The binder, a 65-residue minibinder built on two helices, covers a surface of helices, strands and loops where hydrophobic patches lie among charged side chains. That surface belongs to S-adenosylhomocysteine hydrolase from Enterobacteriaceae, of which the sequence here may be one domain.

Target sequence: MSVIALVRQRINRMRRGIPFSISGFYPLGSRASVQQAMSRLAKEGMIVRVDRGFYARPKPLKNIPSIKIVTSAEKVVAAWAKERGYKITIQGLEAAYRLGMQTQAPVKRIYWSNGPTREFKVGNETVIVQAQVRK

Starting binder: DDEMFRMVMLELLMMYLMIMRRIRELEAKRRRSRREERNIRQLERNARNVMEQMISRILYKLADD

A model of the two together, with the target as the first chain:
């Protein structure tokens, strides 16, 4: 069975809207062949790339199947953090208050992490994961 | 999962309410600068973006019926 057929078969068993890492597919073939399979399946629309090395199956609405929900930024952040062993904390309502007062930039949400600082752009959502200094 | 959904929805709702409050404050001013008019338009875009984020999560929950 080809690498892309193996990858497709595995993805067919996965829940829609839940991001997953390409790293779990490398046992199915060479890194290049797995990467090419993921790229082809994304071009076909079976999966959507939501971050480097992360994908999700679109979830169509029952009553309006042309509308598809892919995933949410917090789920992508959670999948990324789980793979790397990082801890993620939502900063809460105080941060949301400060962000709502900003007038010059598109909206962003902020999470705390014991991992590195980075930005996630998922659809029209932006989340900044901020590294915190520990004492 | 349900705790994360609830916390994120509260975050988004707070952002939406504060954005709308800020828009109302600027619109209530007798005179506004060009900068303030640009700020209102950015805030309106931000409010739509936040509302879309809330709607997307609600639709996702309903699609699991």
């Amino acid at each position: 069975m080809s690498v892309i057929a193996l990858v497709r078969q595995r993805i067919n068993r996965m829940r829609r809207g839940i991001p997953f890492s390409i790293s779990g597919f490398y046992p199915l073939g060479s890194r290049a062949s797995v990467q090419q399979a993921m790229s082809r399946l994304a071009k076909e629309g079976m999966i959507v790339r939501v971050d480097r090395g992360f994908y999700a199956r679109p979830k169509p609405l029952k009553n309006i199947p042309s509308i598809k929900i892919v995933t949410s930024a917090e789920k992508v952040v959670a999948a990324w953090a789980k793979e790397r062993g990082y801890k993620i904390t939502i900063q809460g309502l105080e941060a949301a208050y400060r962000l709502g007062m900003q007038t010059q930039a598109p909206v962003k949400r902020i999470y705390w992490s014991n991992g590195p600082t980075r930005e996630f752009k998922v659809g029209n959502e932006t989340v900044i994961v901020q590294a915190q200094v520990r004492k | 999962d349900d705790e994360m959904f609830r916390m994120v929805m509260l975050e988004l709702l707070m952002m939406y309410l504060m954005i709308m409050r800020r828009i109302r404050e600027l619109e209530a001013k007798r005179r506004r600068s060009r900068r303030e008019e640009r700020n209102i338009r950015q805030l309106e875009r931000n409010a739509r973006n936040v509302m879309e984020q809330m709607i997307s999560r609600i639709l996702y929950k309903l699609a699991d019926d």

All structures and binding outcomes below are computed, and none is measured. Each candidate makes one substitution in the incumbent, the best binder so far, and is compared with it.

## Candidate 1: position 11

E to D at position 11 is predicted to diminish binding sharply. In the first helix, the binder's E11 rests against the target's R109. Aspartate keeps the charge with less reach, which may matter here, but the complex cannot be modelled reliably enough to tell.

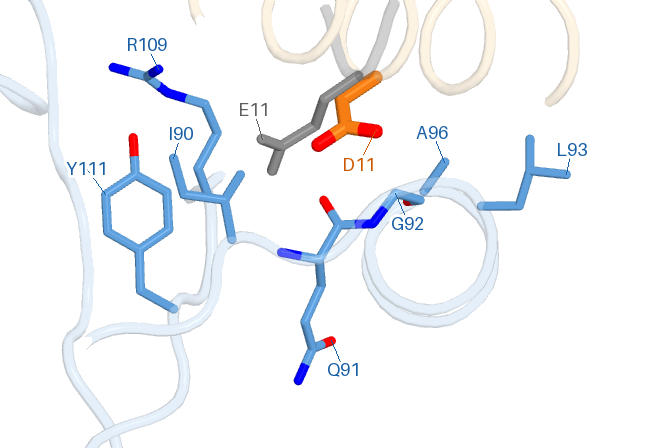
E to D at position 11 near the target's Q91, R109 and Y111, with the old side chain gray, the new one orange and target residues blue. Only one of the repeated predictions is pictured each time, with dashes for its possible hydrogen bonds; the text counts only contacts that most of the models share.

## Candidate 2: position 12

L to I at position 12 underperforms in silico. The first helix's L12 only grazes the target's R109, and isoleucine makes no lasting contact. On the second helix, binder Q42, N46 and N49 lose packing against the target's A105 to V107 loop, so branching near the backbone may shift how the helices sit.

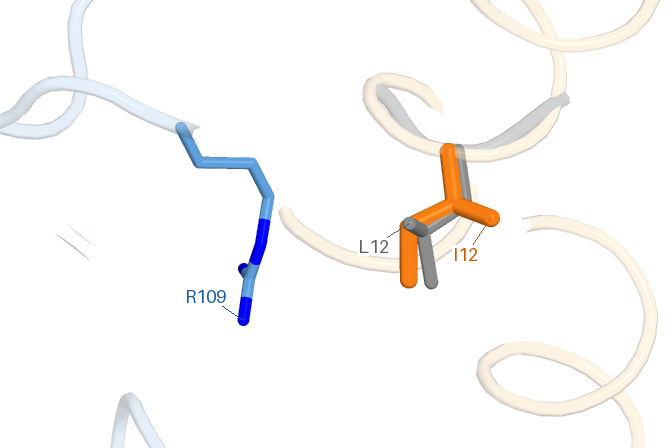
L to I at position 12, beside the target's R109.

## Candidate 3: position 4

With M to I at position 4, predicted affinity is lower. Near the start of the first helix, methionine lies against the target's E74, whereas the shorter isoleucine just brushes the target's I90. Binder M15 also leaves target L99 and R109, and gains elsewhere apparently do not compensate.

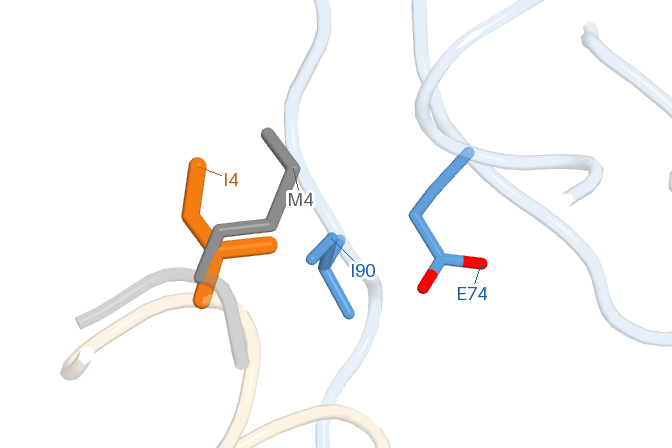
M to I at position 4, with the target's E74 and I90.

## Candidate 4: position 53

Q to R at position 53 is predicted to be very harmful. From the second helix, glutamine meets the target's E125, and arginine keeps that contact while adding a salt bridge. However, binder N46 loses its hydrogen bond to the backbone of target A105, and binder E11 leaves target R109. Extra positive charge near R109 and the binder's own R57 may cost more than the bridge returns.

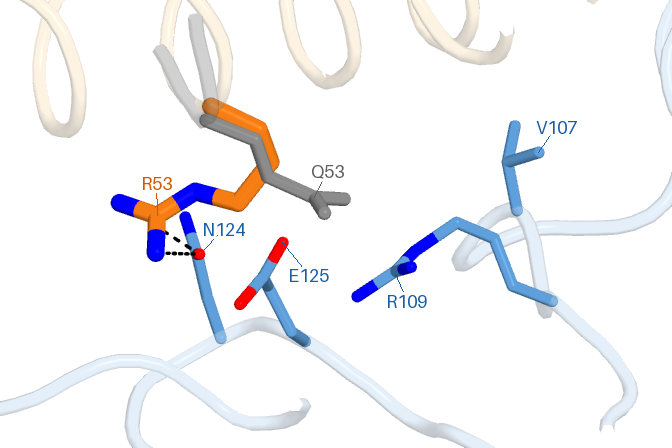
Q to R at position 53, among the target's R109, N124 and E125.

## Candidate 5: position 53

Q to E at position 53 underperforms by a wide margin in silico. No dependable binding arrangement emerges. Glutamate has nearly the shape of glutamine, so repulsion from the target's acidic E125 is a plausible cause.

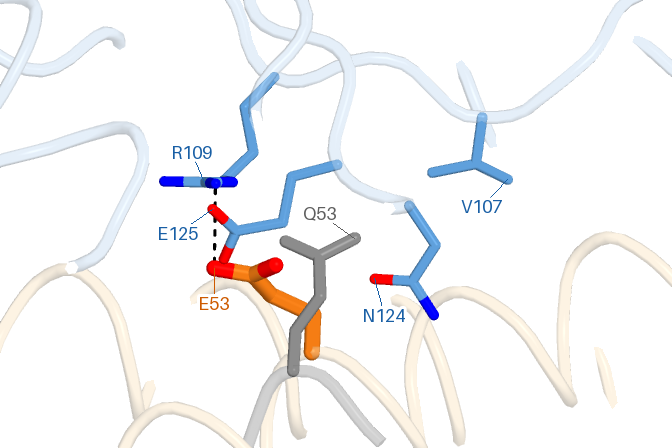
Q to E at position 53, near the target's R109 and E125.

## Candidate 6: position 12

Predicted affinity is much lower with L to W at position 12. Leucine's light touch on the target's R109 gives way to a complex too uncertain to read. Given the isoleucine result, this position may be sensitive to shape despite its marginal contact.

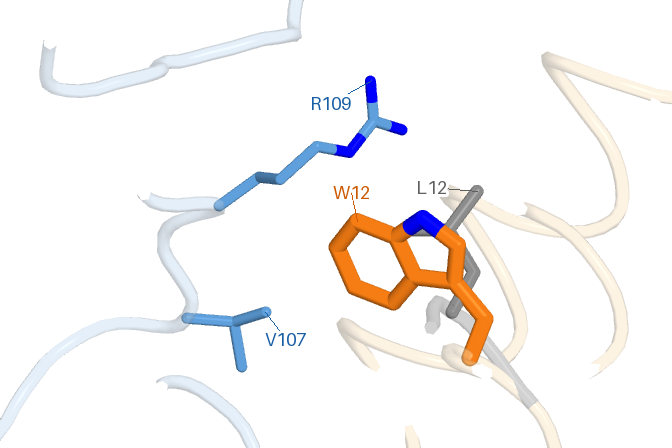
L to W at position 12, with the target's V107 and R109.

## Candidate 7: position 8

V to I at position 8 is predicted to diminish binding greatly. Valine, on the first helix, sits against the target's E74. Isoleucine adds only one carbon, yet the binder finds no convincing placement. A tight fit is possible, though there are no new contacts to confirm it.

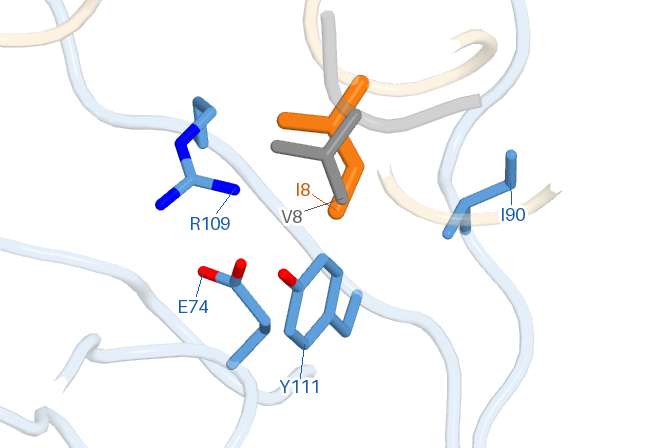
V to I at position 8, near the target's E74, I90 and Y111.

## Candidate 8: position 53

Q to K at position 53 strongly underperforms in silico. Lysine still meets the target's E125 but forms no salt bridge, and binder N49 loses its hold on target V107 and the N124 backbone. With R, E and K all faring badly, charge of either sign seems unwelcome between the target's E125 and R109.

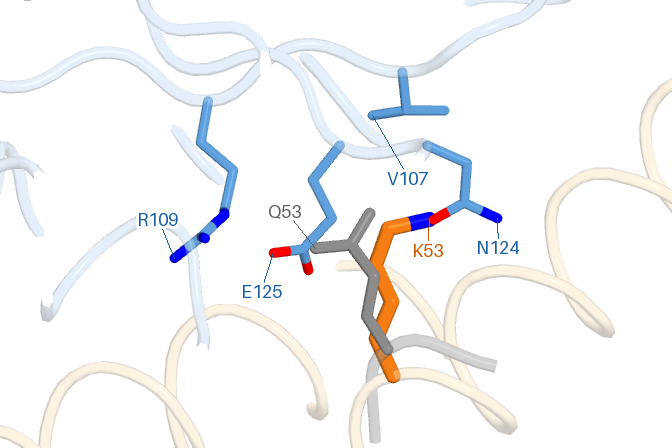
Q to K at position 53, with the target's V107, N124 and E125.

## Candidate 9: position 59

L to F at position 59 is predicted to be harmless. Late in the second helix, both side chains lean on the target's L61, suggesting that either hydrophobic shape will serve. The incumbent stays.

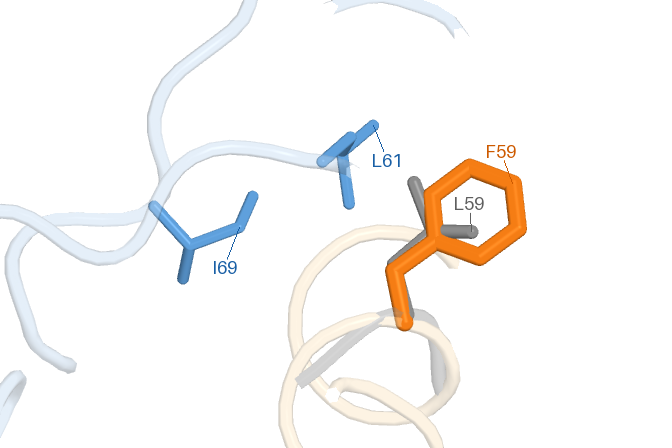
L to F at position 59, beside the target's L61 and I69.

## Candidate 10: position 46

N to Y at position 46 is predicted to be severely harmful. Asparagine, midway along the second helix, hydrogen-bonds to the target backbone at A105 and V107 and touches P106. A bulky ring probably cannot reproduce this close polar fit, although the new complex is too uncertain to inspect.

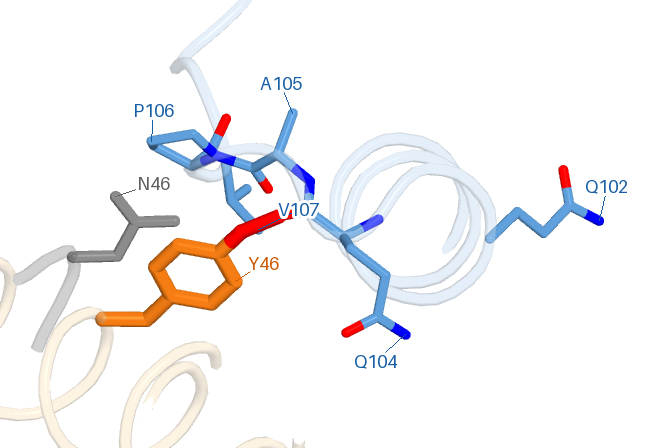
N to Y at position 46, along the target's A105, P106 and V107.

## Candidate 11: position 53

Q to M at position 53 leaves predicted affinity about level, and the incumbent stands. Methionine keeps the contact with the target's E125, while binder N49 and E52 lose their hydrogen bonds to target N124 at no evident net cost. This supports the idea that neutrality matters more here than polarity.

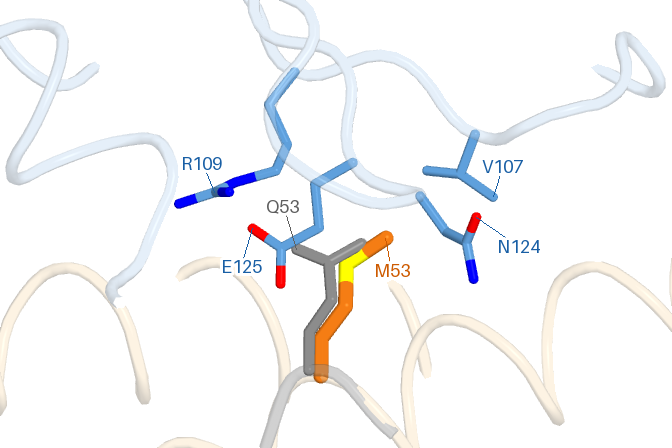
Q to M at position 53, near the target's N124 and E125.

## Candidate 12: position 64

D to S at position 64 performs much like the incumbent in silico and is not kept. Aspartate, in the binder's tail, forms a salt bridge with the target's K59, while serine only skims K59 and K62. A bridge from a potentially flexible end may be worth little.

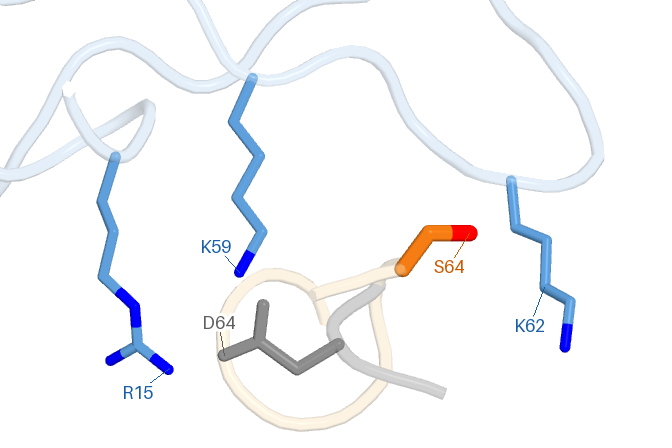
D to S at position 64, with the target's K59 and K62.

## Candidate 13: position 63

A to D at position 63 is predicted to boost binding greatly. At the end of the second helix, alanine simply touches the target's K59. Aspartate forms a salt bridge with K59, hydrogen-bonds to the target's K62 backbone and fits against its L61 and K62, probably anchoring the helix to this basic loop.

Farther away, binder E11 gains a hydrogen bond to target Y111, while binder N46 loses the one to target A105. This candidate becomes the incumbent.

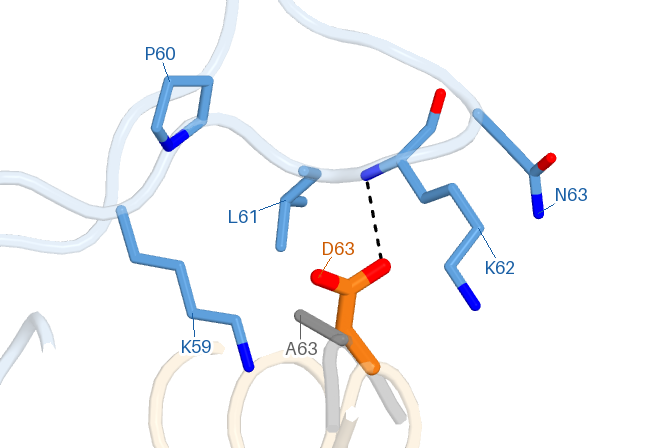
A to D at position 63, against the target's K59, L61 and K62.

## Candidate 14: position 18

M to G at position 18 outperforms the incumbent in silico. Methionine on the first helix presses against the target's Y97, G100 and M101, which glycine hardly reaches. Meanwhile, binder E11 gains a hydrogen bond to target Q91 and packing against Q91 and Y111, and binder M4 leaves target E74.

Glycine usually destabilizes helices, but removing bulk may let this one settle better against the target. The new incumbent carries both G18 and D63.

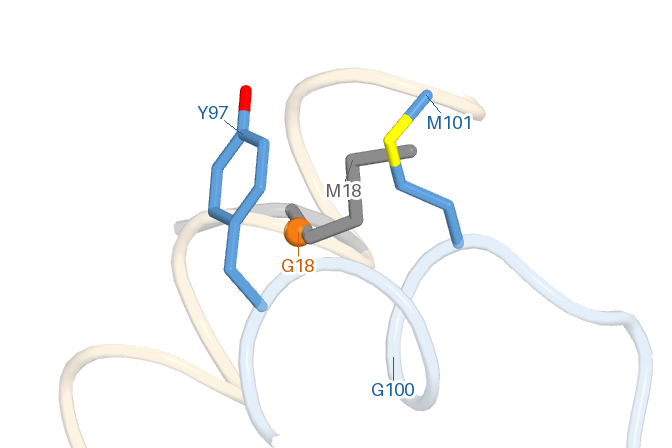
M to G at position 18, facing the target's Y97, G100 and M101.

## Candidate 15: position 60

Y to W at position 60 makes little difference to predicted affinity and is not adopted. Near the second helix's end, both rings contact the target's G17, K59 and I69. Tyrosine's hydrogen bond to the backbone of target R16 disappears, so it seems dispensable.

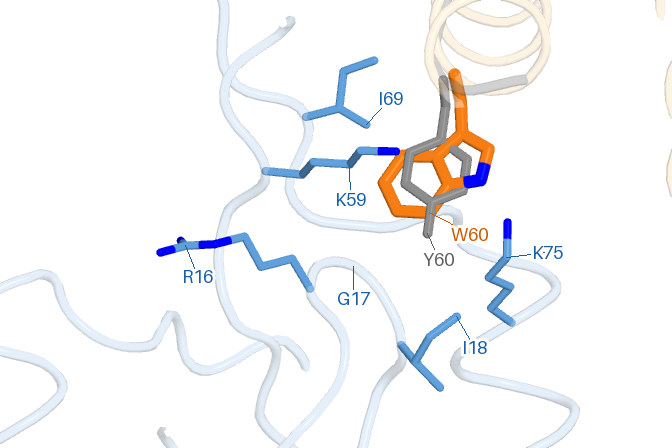
Y to W at position 60, among the target's R16, G17, K59 and I69.

## Candidate 16: position 60

Y to D at position 60 is predicted to be harmless, and the incumbent remains. Aspartate gives up the target's R16 and G17, retains I69 and forms salt bridges with K59 and K75. Charge pairing appears to make up for the lost aromatic surface.

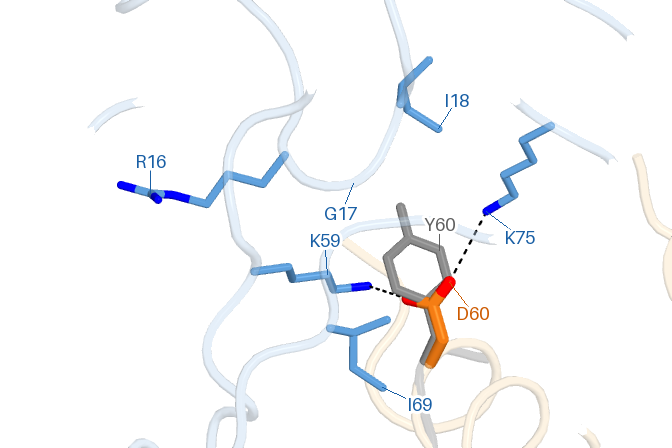
Y to D at position 60, with the target's K59, I69 and K75.

## Candidate 17: position 39

Predicted affinity is essentially unchanged by N to T at position 39, so the incumbent keeps asparagine. Early in the second helix, either small polar residue rests on the target's T103.

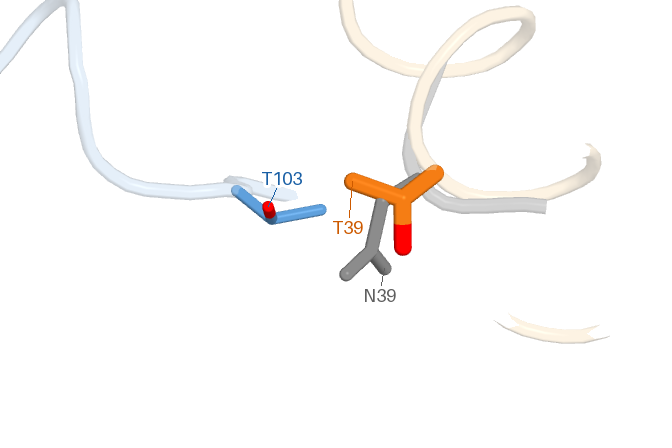
N to T at position 39, beside the target's T103.

## Candidate 18: position 11

E to T at position 11 underperforms heavily in silico. The incumbent's glutamate hydrogen-bonds to the target's Q91 and Y111 and forms a salt bridge with R109. Threonine instead meets target I90, I110 and the Q91 backbone, and binder V8 and L12 change partners. Since aspartate also fared badly, the position probably needs glutamate's length, perhaps along with its charge.

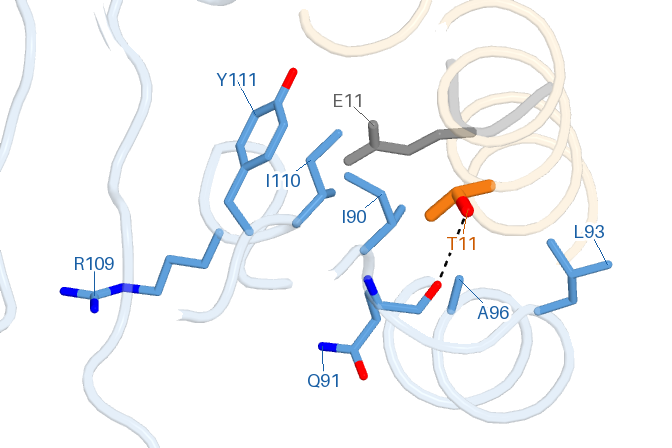
E to T at position 11, near the target's I90, Q91, R109 and Y111.

## The final design

Candidate 14 is the best overall. It combines A to D at position 63 with M to G at position 18, and its predicted affinity is far higher than the starting binder's, with a confidently modelled interface.

Final binder: DDEMFRMVMLELLMMYLGIMRRIRELEAKRRRSRREERNIRQLERNARNVMEQMISRILYKLDDD

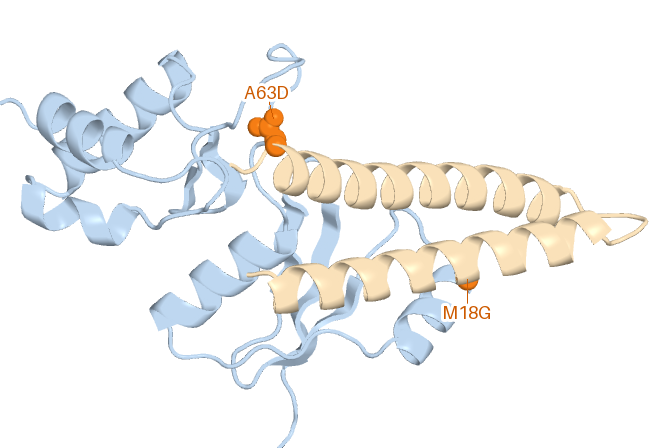
The final complex, with the target pale blue, the binder pale orange and the side chains that differ from the start as orange spheres.

## What this target wants

On the binder's first helix, the predictions favor glutamate at position 11, reaching the target's Q91, R109 and Y111, and glycine over methionine at 18, opposite the target's Y97 to M101. They also favor keeping V8 and L12, where even isoleucine is costly. M4 was preferred to isoleucine in the starting design.

On the second helix, they favor aspartate at 63 for the target's K59 to K62 loop, asparagine at 46 beside the target's Q104 to V107 backbone, and a neutral glutamine or methionine at 53. Binder positions 39, 59, 60 and 64 accept the alternatives tried without a predicted gain.

The changes to avoid, by these predictions, are a shorter side chain at 11, added bulk at 8, 12 or 46, and either charge at 53, even when it forms a salt bridge.